Fitting a nanobody to a Streptomyces peptidoglycan-binding domain

How does a binder grip a surface where oily side chains lie among charged groups and loop backbone? Nonpolar groups favor burial, while polar ones need partners to replace the water they lose. That is the problem at this site on a Streptomyces peptidoglycan-binding domain-containing protein.

The target sequence: MITRKRLALATATVALGSGLALGPAAGAFATAPQAAPARAAAEYSCANELYSGTAITKAGSPKKQVAEVQCLLKLFHGYSSLKADGLYGNKTHKAVYSFQKKKFPNKPSEWDGIVGKKTWAKLRAW

The starting nanobody: QVQLQESGGGLVQAGGSLRLSCATSTHLSGVKAVAWFRQAPGKEREFVAVLKFRDGSTDYANSVKNRFTISRDNAKNTVYLQMNSLKPEDTAVYYCAAVPKFGLYIITGLSFNWGQGTQVTVSS

Structure prediction before any mutation:
């Protein structure tokens, strides 16, 4: 694995972009065009069913399981700006939390941002 | 099962309009939703618009919002996609897909029956 550290070196780094954790100092970025940008971002089209089960779905869940949640929210529940990338990050968690508040308005214990059997049922009952 | 036929594609200049049609083999009362997807060369099929029949609600991809309108004509068993202010990036094969009300696909909302597609080409 090649780290993206830059020291005052004109070193070609293959395979990884020259991304660093961004700091406040914009001038700390050396323009190191050594890493090609990622080709197309891996994003699901939402054109096909990806997962039919009801397993708990949260951060770290399998990509297709997460993407199914994202596709259902995006296509059928009004979260049209949500990216269906199969990664259960902050945007997905917030969308699920918002969805749960809408679908379980008097049950705060259901608003955990995690997709269990009850939330799966609501995602599929549109 | 529902069978679909897209039509209305063609060549149009940027800024122009087209209306796509999706004729279904059954009365639309047997369908839960109809969606449009598109696929540009070398890309995955992407969502464009959906019409949900239970409450008549619609949703759109951000890239087409306020330019495209999905609608239906029950008498003709047809769903339309009106495309206005077309841009070269709208160039793609457009597919309609239906989710039937009943049958083996009721477990998930993403079990679509697909049409054959119609080509839309927007010249700059």
């Amino acid at each position: 694995m090649i780290t993206r550290k830059r020291l005052a070196l004109a070193t070609a780094t293959v395979a990884l972009g020259s991304g660093l954790a961004l700091g406040p100092a914009a001038g700390a970025f050396a323009t190191a065009p050594q890493a090609a940008p990622a080709r197309a971002a891996a994003e699901y089209s939402c054109a096909n069913e990806l997962y039919s089960g009801t397993a708990i779905t949260k951060a770290g869940s399998p990509k297709k399981q997460v993407a199914e949640v994202q596709c259902l929210l995006k296509l059928f529940h009004g979260y049209s700006s949500l990216k269906a990338d199969g990664l259960y990050g902050n945007k997905t968690h917030k969308a699920v939390y918002s969805f749960q508040k809408k679908k379980f308005p008097n049950k705060p214990s259901e608003w955990d941002g995690i997709v269990g059997k009850k939330t799966w049922a609501k995602l599929r009952a549109w | 099962q529902v069978q679909l036929q897209e039509s209305g594609g063609g060549l149009v200049q940027a800024g122009g309009s087209l209306r796509l049609s999706c004729a279904t083999s059954t009365h639309l009362s047997g369908v839960k939703a109809v969606a449009w997807f598109r696929q540009a060369p070398g890309k995955e099929r992407e969502f464009v618009a959906v019409l949900k029949f239970r409450d008549g609600s619609t949703d759109y991809a951000n890239s087409v919002k306020n330019r495209f309108t999905i609608s239906r004509d029950n008498a003709k068993n047809t769903v339309y996609l009106q495309m206005n202010s077309l841009k070269p990036e709208d160039t793609a094969v457009y597919y309609c897909a239906a989710v039937p009300k009943f049958g083996l696909y009721i477990i998930t909302g993403l079990s679509f029956n697909w049409g054959q597609g119609t080509q839309v080409t927007v010249s700059s």

Residues are numbered sequentially along each chain, without antibody numbering. All structures and effects of substitutions are inferred from computational predictions, and none is measured.

1. Glutamate goes in place of the binder's Asp59, a CDR2 residue with no consistent target contact. True or false: this weakens predicted binding. False, it becomes much stronger, and the substitution is kept. Glu59 lies against the target's Leu75 and Gly78 and hydrogen-bonds to the Gly78 backbone, while binder Leu110 gains a backbone hydrogen bond with target Glu49. The longer side chain probably spans a gap that aspartate cannot.

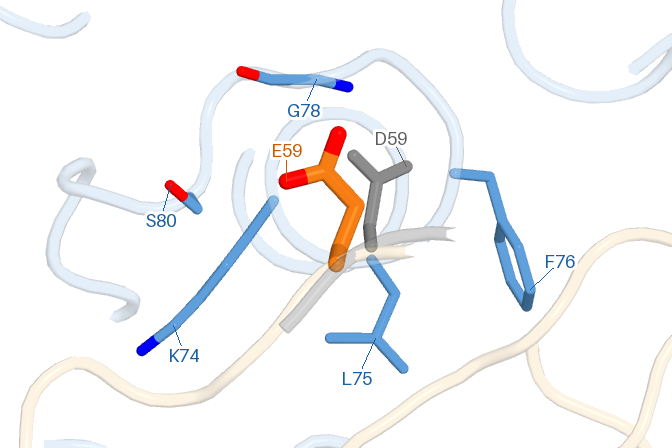
Glutamate in place of Asp59 near Leu75 and Gly78, with the old side chain gray, the new one orange and target residues blue. Each close-up shows one of several predicted models, with close polar atoms joined by dashes; the text goes by what most predictions agree on, which may be fewer bonds.

2. In CDR3, tyrosine replaces Val99, glutamine Thr108 and arginine Gly109. Val99 touches the target's Trp126, Thr108 hydrogen-bonds to Glu49 and Arg124, and Gly109 grazes Glu49 and Glu68. Is this a weaker binder than the best design so far? Yes, much weaker by prediction, so it is dropped. No reliable bound pose emerges. Added bulk may crowd the loop, but no single substitution can be blamed.

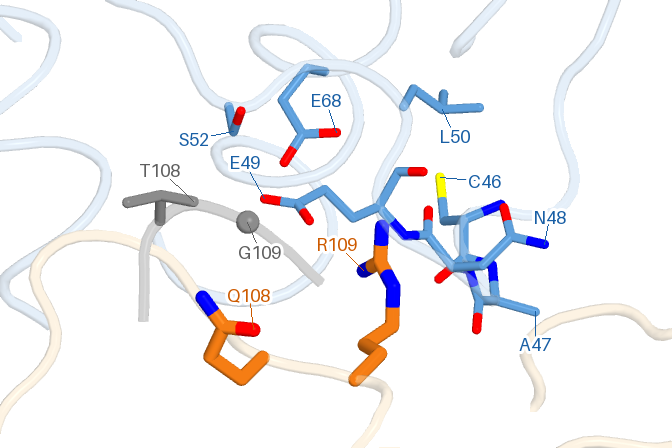
Gln108 and Arg109, overlaid on the earlier pose, near target Glu49, Ser52 and Glu68.

3. CDR1 takes tyrosine in place of Lys32, which rests on the target's Trp126. Does this hurt? No, predicted binding is essentially unchanged, and lysine stays. Tyrosine also meets Trp126, but the pose shifts: binder Val50 gains contact with Leu75, while Val99 loses Trp126 and Thr108 loses its hydrogen bond to Glu49. Gains and losses seem to cancel.

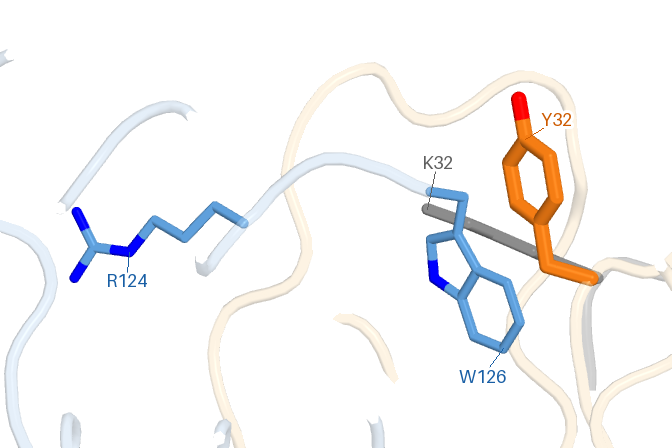
Tyrosine in place of Lys32, with target Arg124 and Trp126.

4. The binder's Leu110, in CDR3, touches the target's Cys46, Asn48, Cys71 and Phe76 and shares a backbone hydrogen bond with Glu49. What is the outcome of tyrosine in its place? A predicted improvement, which is carried forward. Tyr110 contacts Asn48, Leu72 and Phe76 and hydrogen-bonds to the Cys46 backbone. A large ring with a polar tip likely suits a nonpolar patch edged by backbone.

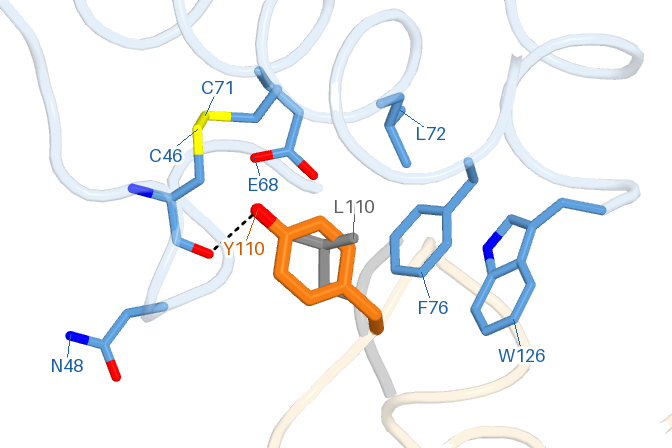
Tyrosine in place of Leu110 among target Cys46, Asn48, Leu72 and Phe76.

5. Glycine replaces the binder's Val50, isoleucine Val99 and arginine Phe112. Val50 brushes the target's Leu75 and Phe76, Val99 meets Trp126, and Phe112 lies on Leu75. True or false: modelled binding weakens. True, sharply, and the changes are discarded. No dependable pose is found. A charge on a nonpolar contact is one plausible cause among the three.

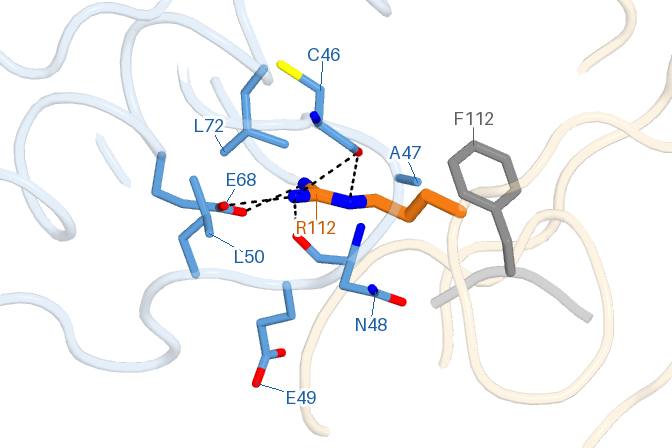
Arginine in place of Phe112, with target residues including Cys46, Ala47 and Leu72.

6. Glutamate goes in place of the binder's Thr108, which in the current model only skims the target's Glu49 and Ser52. Does this make a weaker binder? Yes, it is predicted to be weaker, and threonine remains. Glu108 makes only faint contact with Glu49, and the two negative charges may repel.

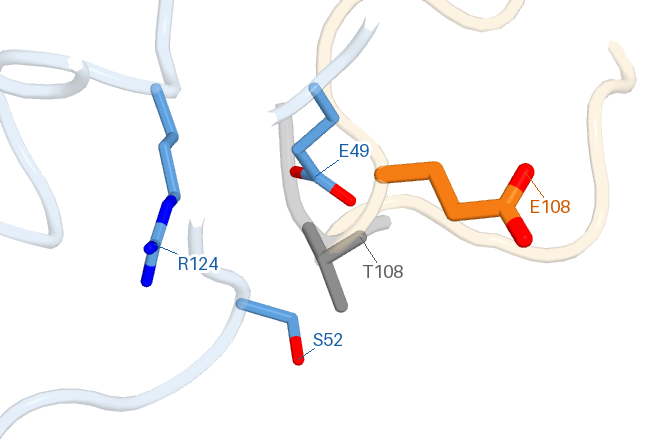
Glutamate in place of Thr108 near target Glu49, Ser52 and Arg124.

7. Serine replaces Gly30 in CDR1, while glutamate replaces Pro100 and histidine Ser111 in CDR3. None of the old residues holds a lasting target contact. Does the trio hurt binding? No, it helps in the prediction, and all three are kept. The new residues make no lasting contact either, so contacts explain neither the gain nor which substitution supplies it.

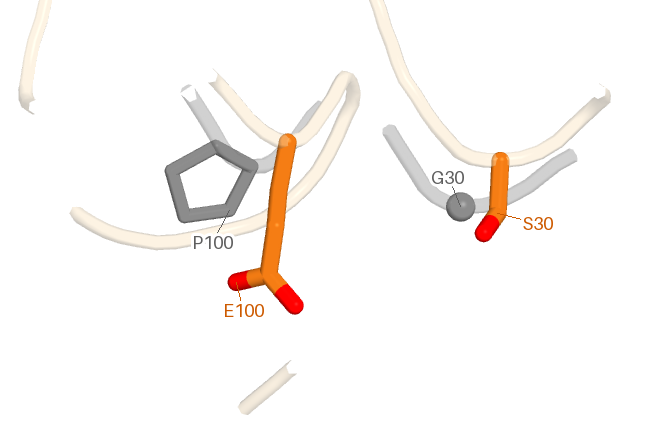
Serine in place of Gly30 and glutamate in place of Pro100, with no target residue close enough to draw.

8. Isoleucine replaces the binder's Val31, aspartate Glu59 and leucine Tyr110. Val31 has no regular partner, Glu59 bonds to the target's Gly78 backbone, and Tyr110 bonds to the Cys46 backbone and touches Asn48, Leu72 and Phe76. What happens to binding? A large predicted reduction, so the set is rejected. Ile31 has no regular partner either, Asp59 hardly reaches Gly78, and Leu110 regains its Glu49 backbone bond but gives up Cys46 and Leu72. Undoing steps 1 and 4 probably explains the loss, though isoleucine may contribute.

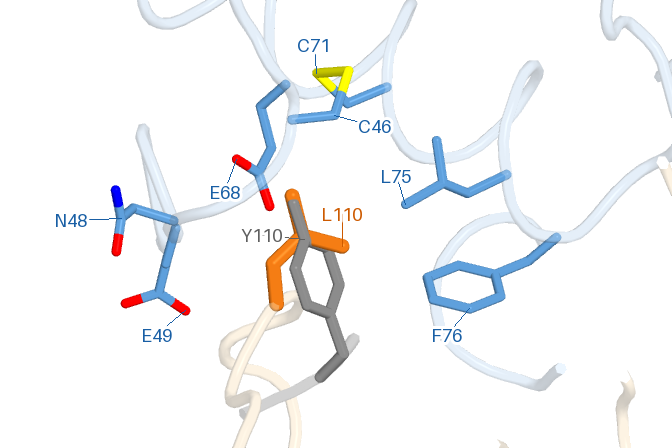
Leucine in place of Tyr110 near target Cys46, Asn48, Glu49 and Phe76.

9. Valine goes in place of the binder's Phe112, which covers the target's Ala47 and Leu75. True or false: expected binding falls. True, it falls steeply, and phenylalanine stays. The variant has no convincing pose. Valine is also nonpolar, so size or shape seems to matter: it may be too short to bridge those residues.

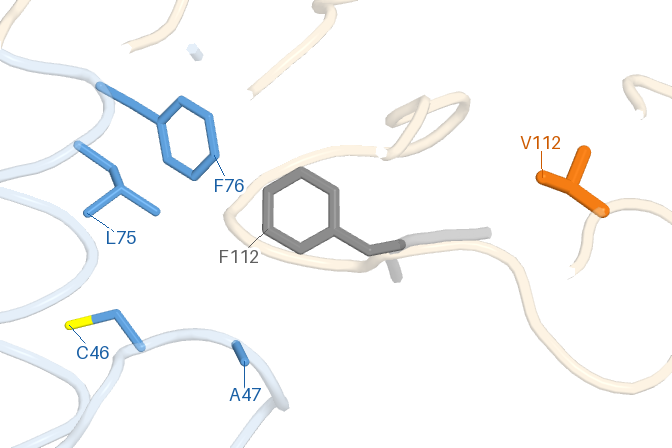
Valine in place of Phe112, overlaid on the earlier pose, near target Ala47 and Leu75.

10. Tyrosine goes in place of the binder's Glu59, which touches the target's Gly78 and hydrogen-bonds to its backbone. Is the binder weaker? No, it is predicted to be stronger, and this becomes the best design so far. Tyr59 spreads across Phe76, His77 and Gly78. Broader contact apparently outweighs losing both that hydrogen bond and one between binder Lys65 and target Ser80.

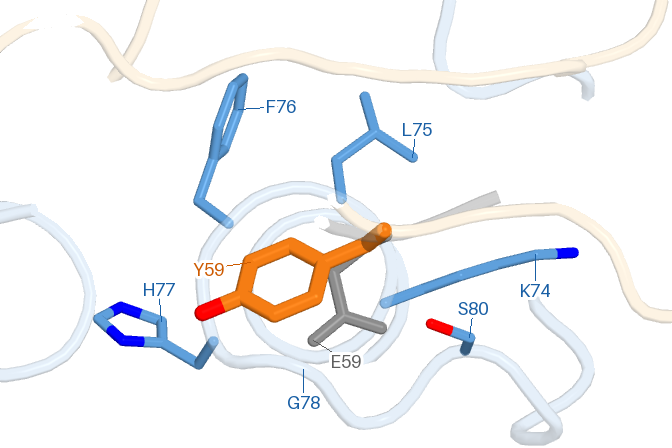
Tyrosine in place of Glu59 beside target Phe76, His77 and Gly78.

11. Alanine goes in place of the binder's Tyr110, which bonds to the target's Cys46 backbone and contacts Asn48, Leu72 and Phe76. Does this hurt? Yes, predicted binding suffers greatly, and tyrosine is retained. Ala110 touches only Glu49, the pose moves, and binder Thr108 and Gly109 lose contacts with Ser52 and Glu49, respectively. The ring probably anchors this stretch of CDR3.

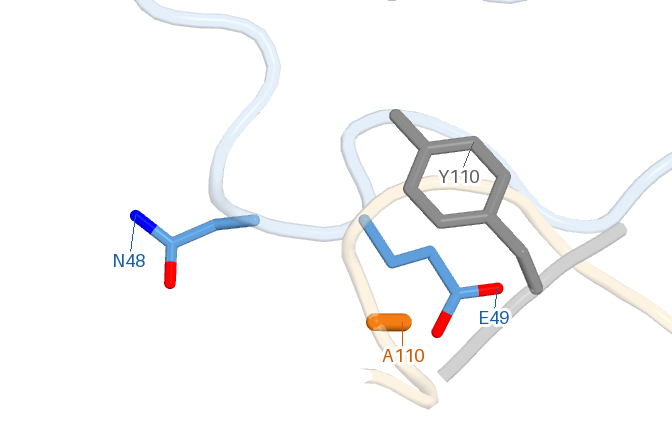
Alanine in place of Tyr110 near target Asn48 and Glu49, with the old binder overlaid on the new pose.

12. Ala33, in CDR1, sits against the target's Trp126. What comes of leucine in its place? A large reduction in modelled binding, so alanine stays. Leu33 reaches Phe76 as well as Trp126, but binder Asn62 and Thr108 lose their hydrogen bonds to Ser81 and Glu49, and Tyr110 packs less closely against Cys46. The extra bulk may wedge the partners apart.

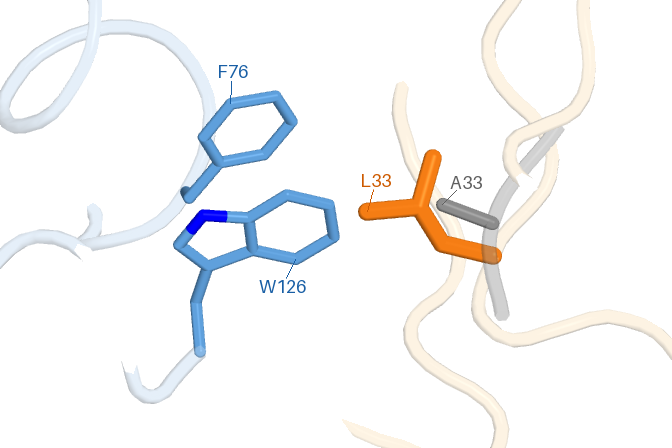
Leucine in place of Ala33 beside target Phe76 and Trp126.

13. Aspartate replaces the binder's Ala33, asparagine Ile106 and methionine Phe112. Ala33 meets the target's Trp126, Ile106 has no stable contact, and Phe112 spans Ala47 and Leu75. True or false: predicted binding weakens. True, by a wide margin, and none is kept. No trustworthy pose results. Burying a charge or losing the ring could be responsible, but the effects cannot be separated.

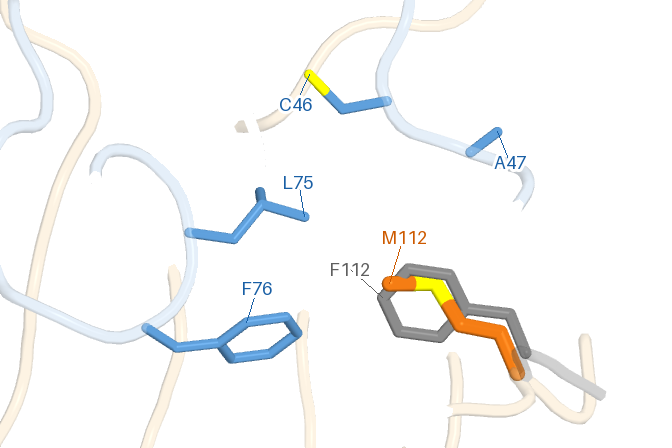
Methionine in place of Phe112 near target Ala47, Leu75 and Phe76.

14. Glutamate replaces the binder's Val99, serine Thr108 and asparagine Phe112. The old residues engage the target's Trp126; Glu49, Ser52 and Arg124; and Ala47 and Leu75, respectively. Does this make a weaker binder? Yes, far weaker as computed, and it is set aside. The model cannot place it reliably. Turning nonpolar contacts polar is a likely cause, and step 9 suggests that losing Phe112 could suffice.

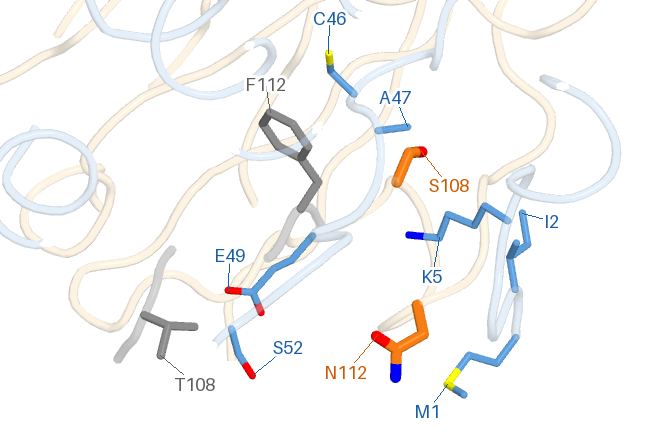
Ser108 and Asn112, overlaid on the earlier pose, near target Ala47, Glu49 and Ser52.

15. Glycine replaces the binder's Ala33, glutamine Tyr59 and methionine Gly109. Ala33 touches the target's Trp126, Tyr59 covers Phe76 through Gly78, and the Gly109 backbone bonds to Glu49. Does this hurt? Yes, expected binding drops heavily, and the best design so far stands. No credible pose appears. Lost packing or crowding at position 109 might be the reason, though neither is tested alone.

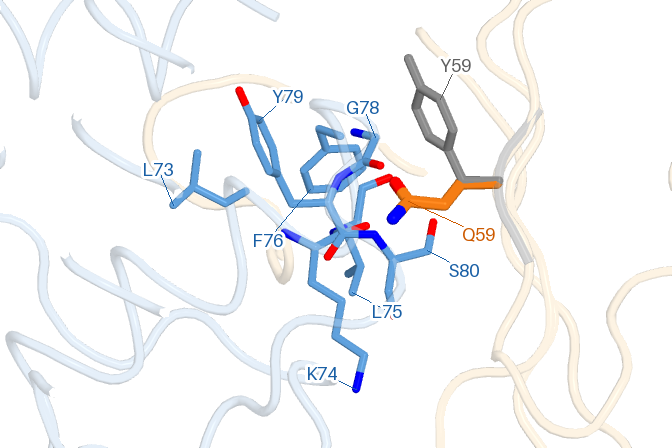
Glutamine in place of Tyr59, overlaid on the earlier pose, near target Phe76 and Gly78.

The overall best comes from step 10 and carries Ser30, Tyr59, Glu100, Tyr110 and His111. Its interface is modelled with confidence, and its predicted binding is far stronger than the starting nanobody's.

The final sequence: QVQLQESGGGLVQAGGSLRLSCATSTHLSSVKAVAWFRQAPGKEREFVAVLKFRDGSTYYANSVKNRFTISRDNAKNTVYLQMNSLKPEDTAVYYCAAVEKFGLYIITGYHFNWGQGTQVTVSS

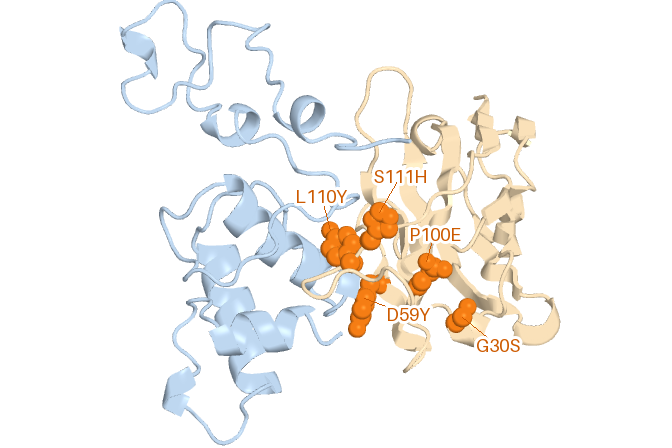
The final complex, with the target pale blue, the binder pale orange and side chains that differ from the start as orange spheres.

What does this target want? The predictions favor aromatic side chains around its Leu72, Leu75 and Phe76: the binder's Tyr110 reaching to the Cys46 backbone, Phe112 bridging Ala47 and Leu75, and Tyr59 along Phe76 through Gly78. Beside the target's Trp126 they favor a small alanine at binder position 33, while position 32 accepts lysine or tyrosine. Binder Thr108 and Gly109 supply hydrogen bonds to target Glu49. Val99 and Gly109 are reasonable to keep, although they are only ever changed alongside other residues, and Ser30, Glu100 and His111 are supported only as a group. The predictions argue against shrinking the side chains at 110 and 112, adding bulk at 33, or placing a negative charge at 108.